# Designing a minibinder against an archaeal thioredoxin

The site on this archaeal thioredoxin poses a mixed chemical problem. A tryptophan, methionines and valines offer greasy surface, but they lie among an aspartate, an arginine and polar loop backbone. A binder has to cover the nonpolar groups without stranding the polar ones.

Target sequence: MSRPVLTDFFATWCGPCKMQTPILEELKEKLGEQVEIRKVDVDQNMEAAMKYGIRVVPTLIIEKDGEVKEKLEGVTRADALEQLLKPLIEEE

Starting binder, 92 residues: GPLPPPTEEAFLIRLFFNSQFPYFDAQRDRAEFAEAVDELAAGDSELARRFRRAGRRTLEFFKRHPDDEERQRELREEGAEILEEYIRERNQ

Backbone model:
């Protein structure tokens, strides 16, 4: 029933983070409402970054039903994300 | 905004330098790099204090001058030199 949530932890001082944005746009176009995509600026949301133990940006966190399922450090390609999200989308 | 309290400062400095790994020697062990950054950012030695001071200066510069790539590179290298000194001393 619930859809997976993908959260992109980024920072404005992070060059590679800019590469992640279009990848997430491509992913959203493909998966539509089957996934919720969030972007979190670590400088403005430090409590969240600390809660998830973010050690590098960009880092993508995939959650389902309040549980962390994946933690991906560095720029991650759309095909890899889709592979990880597909089974979570198919869960109830 | 202003830098967070000391614990949060160490978090941001660790996050910043770990995210700079792509600009370091490609043959360097990522886990060793991350461990060294964590130890220096949270440490009590004079070298750790120098590292945090350099990190604070660099973060503020990156935020205020996102387009000054030459100066950003120079500041990144200052922190990197402290980190390399620490790794050398630890490995002796």
């Amino acid at each position: 029933m619930s859809r997976p949530v993908l959260t992109d932890f980024f920072a404005t001082w992070c060059g590679p983070c800019k590469m992640q944005t279009p990848i997430l746009e491509e992913l959203k176009e493909k998966l539509g409402e089957q996934v919720e995509i969030r972007k979190v600026d670590v400088d403005q949301n430090m409590e969240a970054a600390m809660k998830y133990g973010i050690r590098v940006v960009p880092t993508l966190i995939i959650e389902k039903d309040g549980e962390v399922k994946e933690k991906l450090e560095g720029v991650t390609r759309a095909d890899a994300l889709e592979q990880l999200l597909k089974p979570l989308i198919e869960e109830e | 905004g202003p830098l967070p309290p000391p614990t949060e400062e160490a978090f941001l400095i660790r996050l910043f330098f770990n995210s700079q790994f792509p600009y370091f020697d490609a043959q360097r062990d990522r886990a060793e790099f991350a461990e060294a950054v964590d130890e220096l950012a949270a440490g009590d030695s004079e070298l750790a204090r120098r590292f945090r001071r350099a990190g604070r200066r660099t973060l503020e510069f990156f935020k205020r001058h996102p387009d000054d790539e030459e100066r950003q590179r120079e500041l990144r290298e200052e922190g990197a030199e402290i980190l390399e000194e620490y790794i050398r001393e630890r490995n002796q």

Every structure and outcome here comes from a computer model, and none has been tested experimentally.

At the start, binder helix 1 carries most of the interface. Its Glu8, Phe11 and Leu12 meet target Met46, its Leu15 lies between target Trp13 and the 54–57 loop, and its Phe16 and Ser19 also touch Trp13. From binder helix 3, Leu59, Phe62 and Lys63 reach the same tryptophan. All edits are to the binder, and each mutant is made from the running best and compared with it.

## Mutant 1

Problem: How does F11L+L15I+L59I+E81A compare with the starting design?

Solution: It is a better predicted binder and becomes the running best. Leu11 keeps the phenylalanine's contacts with target Met46, Ala49 and Met50. Ile15 loses target Val42 but retains Trp13 and the 54–57 loop, and Ile59 still touches Trp13. Position 81, in helix 4, has no lasting target contact. The new hydrophobic shapes may fit better, but no single edit can be credited.

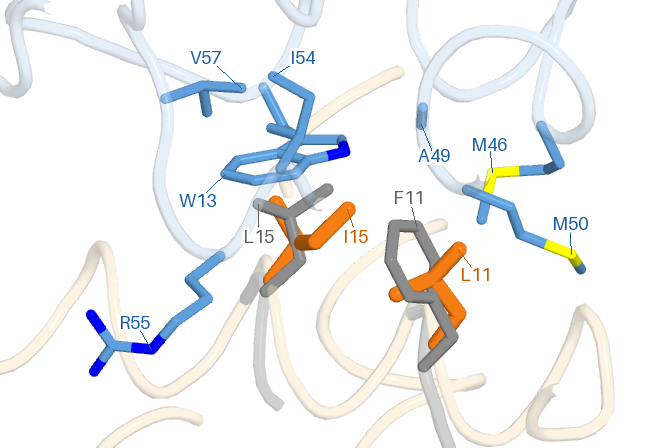
L15I and F11L near target Trp13, Met46, Met50 and Val57, with old side chains gray, new ones orange and target residues blue. Here and below, any dashes link polar atoms that lie close in one sampled model; the description keeps to bonds found in a majority of the models.

## Mutant 2

Problem: What does F16W do to predicted affinity?

Solution: Predicted affinity decreases sharply. Trp16 rests against target Trp13, as Phe16 does, and binder Asn18 gains a hydrogen bond to the backbone of target Arg55. However, binder Lys63 loses its contact with Trp13. The larger indole may disturb the way helices 1 and 3 gather around that tryptophan.

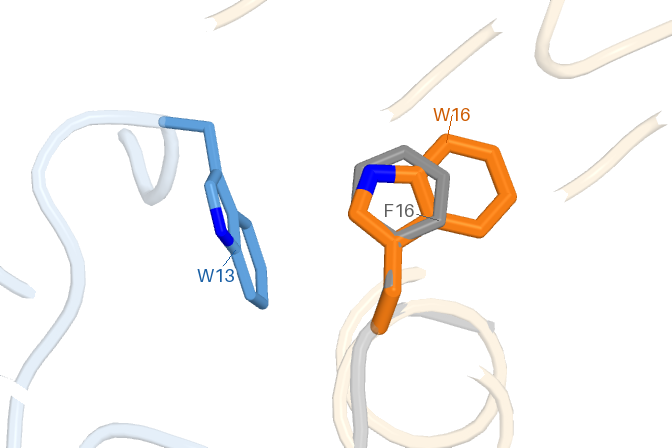
F16W beside target Trp13.

## Mutant 3

Problem: How does P6S+L12K+F16W+S19M fare?

Solution: It is far inferior by the score, and the model cannot place it reliably. In the running best, loop residue Pro6 only grazes target Met50, and Leu12 lightly touches target Trp13, Asp43 and Met46. F16W is already costly alone, and methionine lacks the hydroxyl that Ser19 offers the target backbone. Either could contribute.

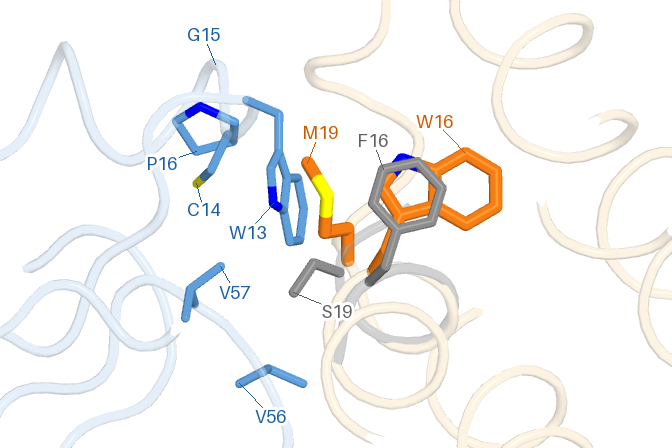
S19M and F16W near target Trp13, Pro16 and Val57.

## Mutant 4

Problem: What follows from S19A alone?

Solution: The mutant is much less likely to bind, by the model. Ala19 still touches target Trp13, but the hydrogen bond that Ser19 makes to the backbone of target Val57 is gone. Since only a hydroxyl is removed, that bond is the likely explanation. Covering a backbone polar group without giving it a partner is generally costly.

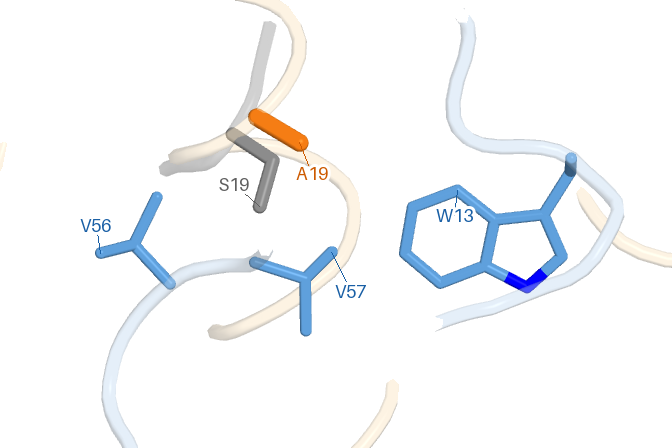
S19A near target Trp13, Val56 and Val57.

## Mutant 5

Problem: Where does L11Q+I15A+F17Y+I59L stand against the running best?

Solution: It is a much poorer predicted binder, with no dependable placement. Gln11 brings a polar amide to the position facing target Met46 and Met50, while alanine offers little of the bulk that Ile15 sets between target Trp13 and the 54–57 loop. Weaker hydrophobic packing is a plausible cause. Phe17 has no regular target contact to lose, and I59L restores the starting residue.

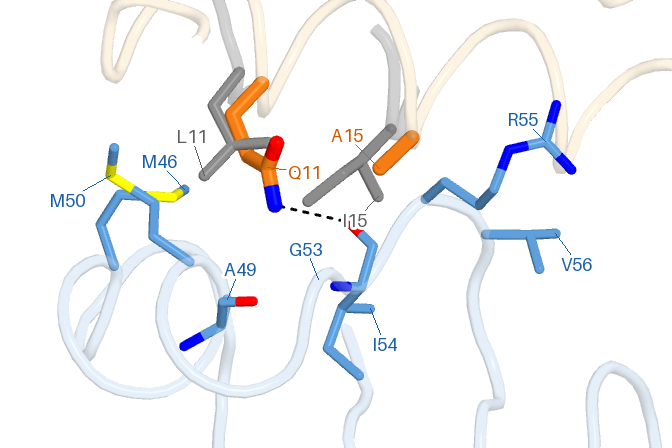
I15A and L11Q near target Met46, Met50, Ile54 and Val56.

## Mutant 6

Problem: What is the effect of R52L, in helix 3?

Solution: Predicted affinity increases, and the edit is carried forward. Neither arginine nor leucine makes steady contact with the target here. Elsewhere, binder Asn18 gains a hydrogen bond to the backbone of target Arg55, and binder Arg14 comes near Arg55's like charge. That hydrogen bond also appears with F16W, so the contacts do not settle the cause; an effect on the binder's own fold is possible.

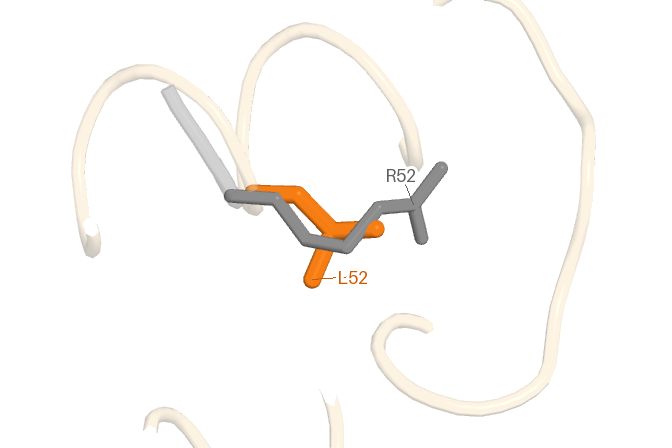
R52L, with no target residue near enough to draw.

## Mutant 7

Problem: How does the model judge I15F+F16S+A34G+K63P?

Solution: It judges the mutant far less likely to bind and finds no convincing arrangement. Phenylalanine may crowd Ile15's space beside target Trp13, while Ser16 removes a ring from that tryptophan. Glycine and proline both tend to weaken helices. They replace Ala34, which brushes target Arg55 from helix 2, and Lys63, which touches Trp13 and forms a salt bridge with target Asp43.

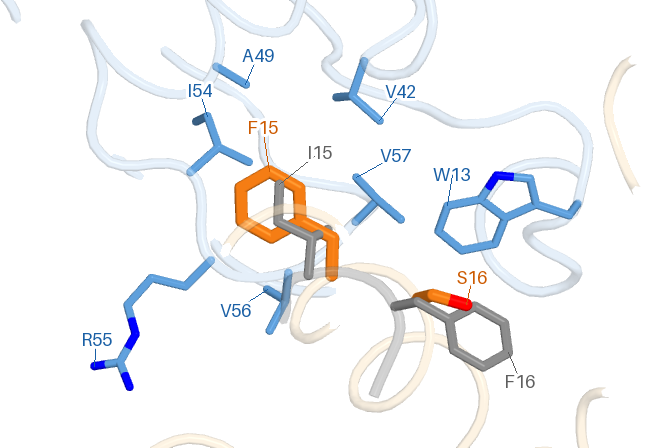
I15F and F16S near target Trp13, Val42, Ile54 and Val57.

## Mutant 8

Problem: Does E8G+F16Y+S19D+Q20K raise or lower predicted affinity?

Solution: Predicted affinity decreases greatly, and the binding position is uncertain. Gly8 removes a side chain that lies against target Met46. Tyr16 and Lys20 add a hydroxyl and a charge at positions bordering target Trp13. Asp19 puts a carboxylate where serine bonds to the target's Val57 backbone, a spot where it may be hard to accommodate.

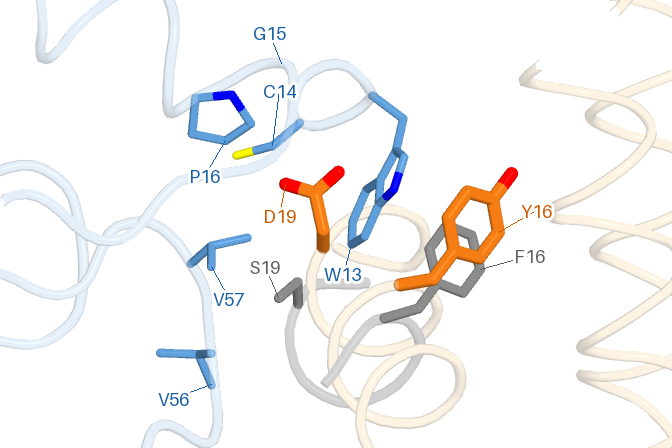
S19D and F16Y near target Trp13, Pro16 and Val57.

## Mutant 9

Problem: What happens with E8W+S19F+Q20L+F62G?

Solution: By the score it is far inferior, and no trustworthy complex emerges. Phe19 cannot make serine's hydrogen bond to target Val57 and needs much more room. Trp8 adds bulk at the position facing target Met46. Gln20 and Phe62 only skim target Trp13 in the running best, though glycine at 62 could also loosen helix 3.

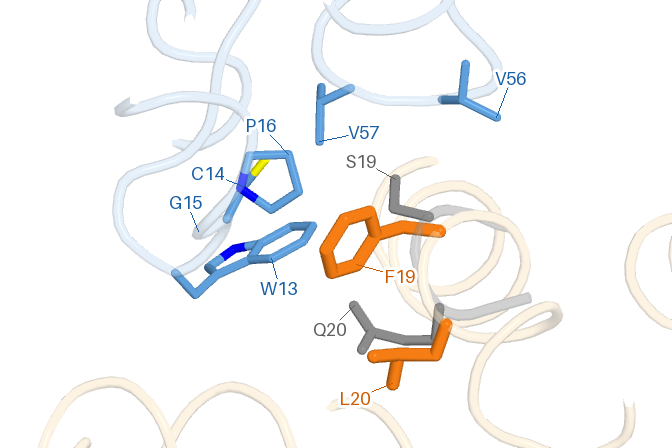
S19F and Q20L near target Trp13, Pro16 and Val57.

## Mutant 10

Problem: How does L11R+Q20G+Y23R+I59E compare?

Solution: The result is a much poorer predicted binder whose placement is unresolved. Arginine replaces the leucine lying on target Met46 and Met50. Tyr23 and Ile59, which lightly touch target Pro16 and Trp13 respectively, also become charged, and Gly20 may weaken helix 1. Charges facing these nonpolar surfaces would probably be costly to bury.

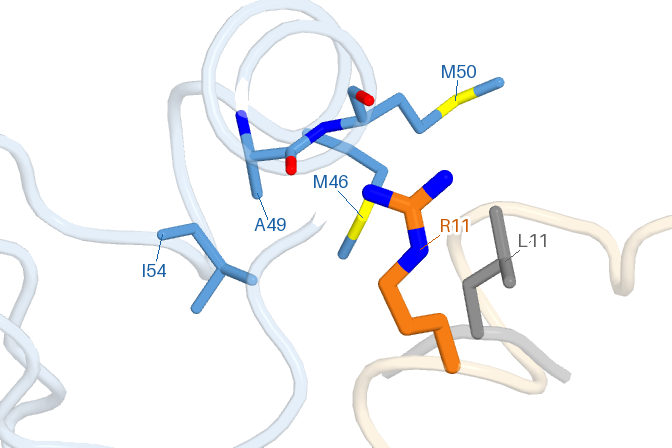
L11R near target Met46, Ala49, Met50 and Ile54, with the mutant laid onto the earlier design's pose.

## Mutant 11

Problem: What does the model make of I15Y+N18E+S19F+I59M?

Solution: Binding becomes much less likely, by the model, which cannot settle on an orientation. Three edits alter residues that meet the target's 54–57 loop: Ile15 packs against it, while Asn18 and Ser19 hydrogen-bond to its backbone. Two large rings and a carboxylate may be unable to match that close fit. Met59 changes only a marginal contact with target Trp13.

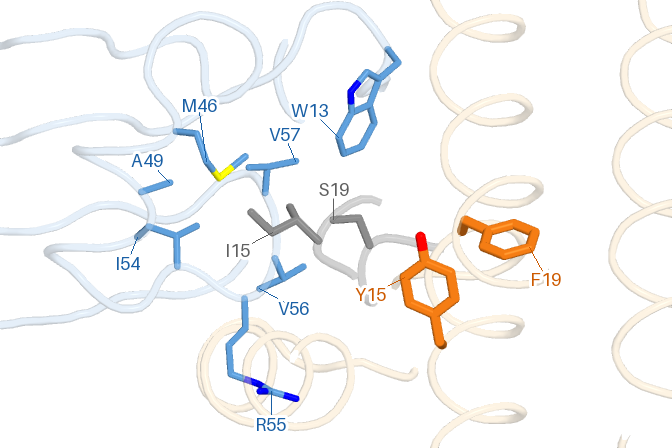
I15Y and S19F near target Trp13, Ile54 and Val57, with the mutant superposed on the earlier design's pose.

## Mutant 12

Problem: What does the loop edit R28E do?

Solution: Predicted affinity decreases. Position 28 makes no persistent target contact with either side chain, so the contacts do not explain the result. Reversing the charge might alter the binder's loop or its longer-range electrostatics.

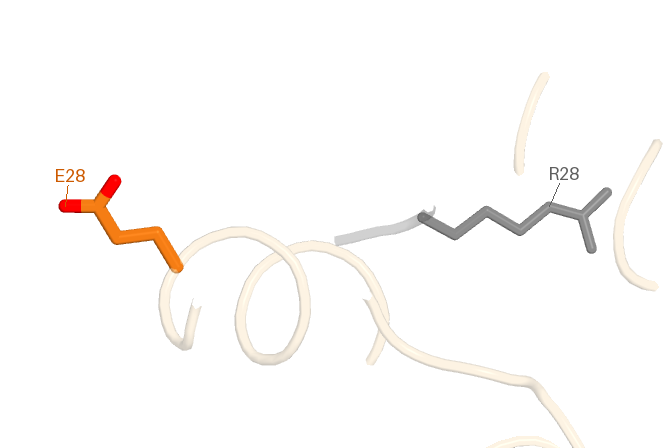
R28E, with the old binder laid onto the new pose and no target residue close enough to draw.

## Mutant 13

Problem: How does N18H+A31P+G79A+A80L perform?

Solution: It is far inferior by the score, with no reliable binding geometry. Of the replaced residues, only Asn18 steadily engages the target, through the backbone of Arg55. Histidine may not reproduce that bond. Pro31 in helix 2, or the added bulk at 79 and 80 in helix 4, could instead disturb the binder's fold.

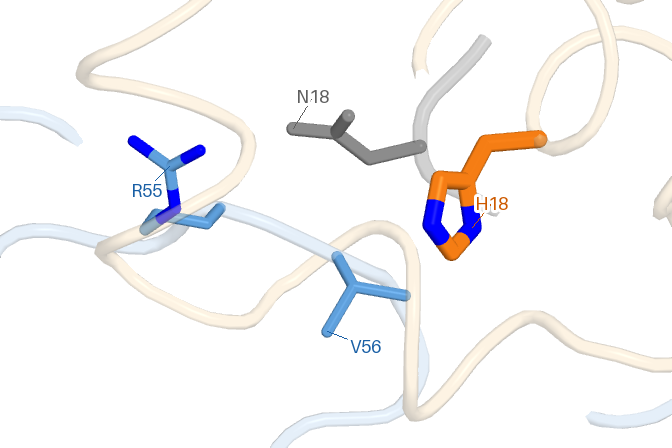
N18H near target Arg55 and Val56, with the mutant placed on the earlier design's pose.

## Mutant 14

Problem: What is the outcome of E8L+L12W+F16I+N18W?

Solution: This is a far poorer predicted binder, and its docking is uncertain. Leu8 could plausibly suit target Met46, but Trp12 may overfill the space where leucine meets target Val42, Asp43 and Met46. Ile16 removes an aromatic partner of target Trp13, and Trp18 replaces the small amide bonded to target Arg55. Extra hydrophobic bulk does not guarantee a fit.

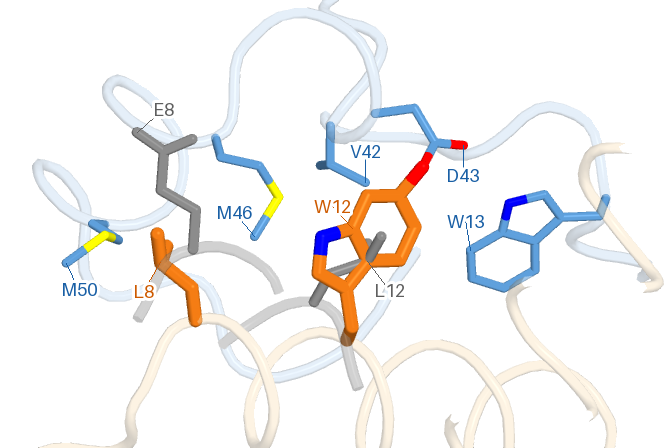
L12W and E8L near target Trp13, Val42, Asp43, Met46 and Met50.

## Mutant 15

Problem: How does L12A+N18Q+A26V+Y86Q measure up?

Solution: It is more likely to bind, by the model, and becomes the running best. Ala12 gives up leucine's packing and only brushes target Asp43 and Met46. Gln18 hydrogen-bonds to target Arg55, where asparagine bonds to that residue's backbone. Binder Tyr23 now packs against target Pro16, while binder Ile15 loses target Ile54. Positions 26 and 86 remain without regular target contacts. Helix 1 may seat better, though the edits cannot be separated.

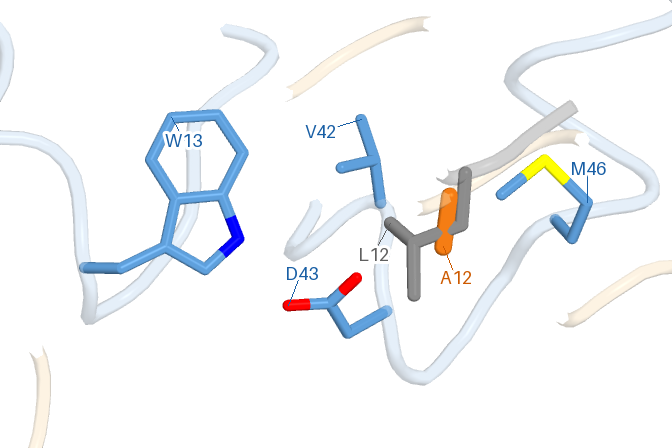
L12A near target Trp13, Val42, Asp43 and Met46.

## Mutant 16

Problem: What does A12S+R14D+F16T+Q18Y do to predicted affinity?

Solution: Predicted affinity decreases steeply, and the model offers no firm placement. Asp14 could in principle relieve the repulsion between binder Arg14 and target Arg55. However, Thr16 takes a ring away from target Trp13, Tyr18 replaces the amide bonded to Arg55, and Ser12 adds polarity near target Met46. These changes may mask any benefit of the charge swap.

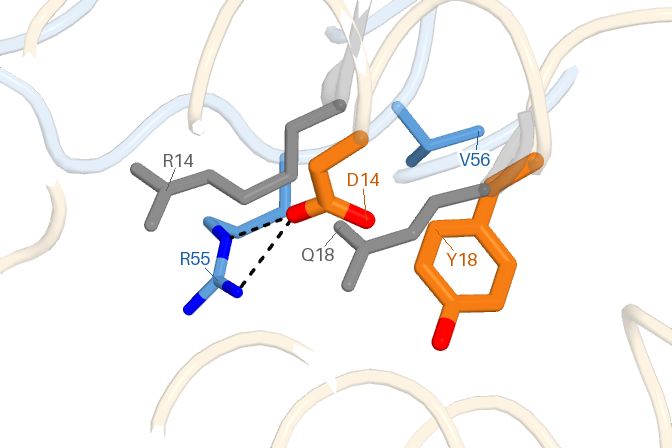
Q18Y and R14D near target Arg55 and Val56.

## Mutant 17

Problem: How does R14K+I15Y+I59V+F62L fare?

Solution: The score marks it as far inferior, and its position on the target is in doubt. Lys14 keeps a positive charge at the position near target Arg55. Tyrosine may be too large and polar for Ile15's place among target Trp13, Val42, Met46 and the loop. Val59 and Leu62 shrink two helix 3 side chains that rest on Trp13.

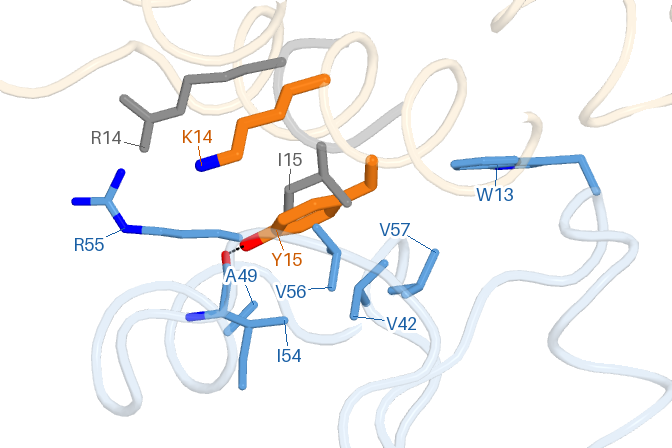
I15Y and R14K near target Trp13, Val42, Arg55 and Val57.

## Mutant 18

Problem: Where does L11M+Q20L+F62D+K63P stand?

Solution: It is a much poorer predicted binder, lacking a dependable pose. Met11 preserves the nonpolar character facing target Met46 and Met50, and Leu20 alters only a glancing contact with target Trp13. The likelier trouble is in helix 3, where a carboxylate and a helix-breaking proline replace two of Trp13's packing partners.

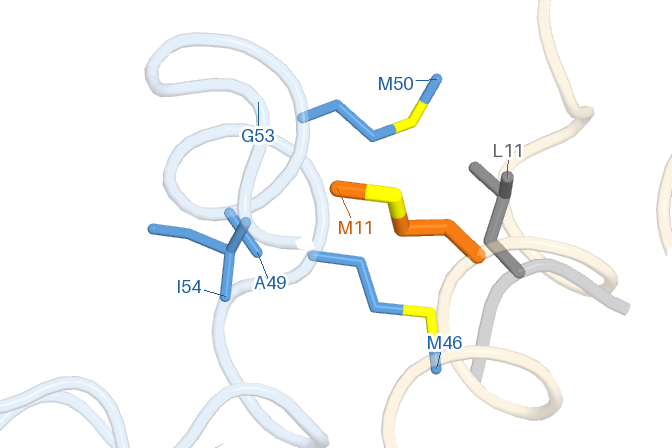
L11M near target Met46, Ala49, Met50 and Ile54.

## What this target wants from a binder

The overall best is mutant 15, which carries F11L+L12A+L15I+N18Q+A26V+R52L+L59I+E81A+Y86Q. It is a far better predicted binder than the start, and the model is confident of its interface.

Final sequence: GPLPPPTEEALAIRIFFQSQFPYFDVQRDRAEFAEAVDELAAGDSELARRFLRAGRRTIEFFKRHPDDEERQRELREEGAAILEEQIRERNQ

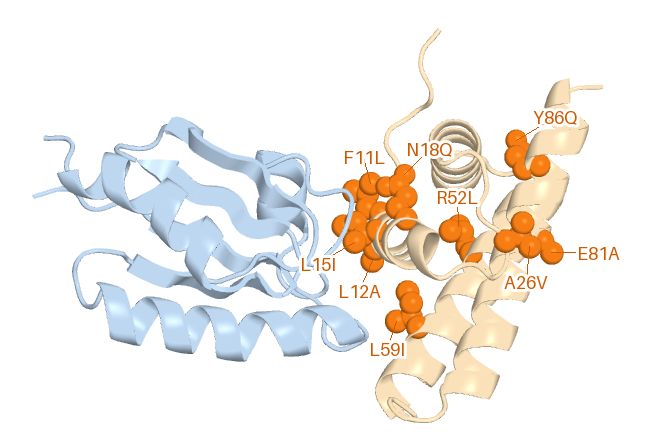
The final complex, with the target pale blue, the binder pale orange and side chains that differ from the start as orange spheres.

The predictions favor surrounding target Trp13 with binder Ile15, Phe16, Ser19, Ile59, Phe62 and the aliphatic stem of Lys63. The clearest evidence comes from single edits: phenylalanine is preferred to tryptophan at 16, and serine, which hydrogen-bonds to the target's Val57 backbone, to alanine at 19.

They also favor medium-sized aliphatic side chains at binder positions 11 and 15, with Leu11 on target Met46 and Met50 and Ile15 between Trp13 and the loop. At the edges, binder Glu8 rests on target Met46 and binder Tyr23 on target Pro16, and alanine suffices at 12. Target Arg55 takes a hydrogen bond from the amide of binder Gln18 and a salt bridge from binder Asp38. Away from the interface, leucine is preferred to arginine at 52, and arginine to glutamate at 28.

The predictions argue against losing the Ser19 hydroxyl or enlarging Phe16. More tentatively, since these edits come only in combinations, they disfavor rings at 15, 18 or 19, charges at 11, 59 or 62, and glycine or proline in the contacting helices.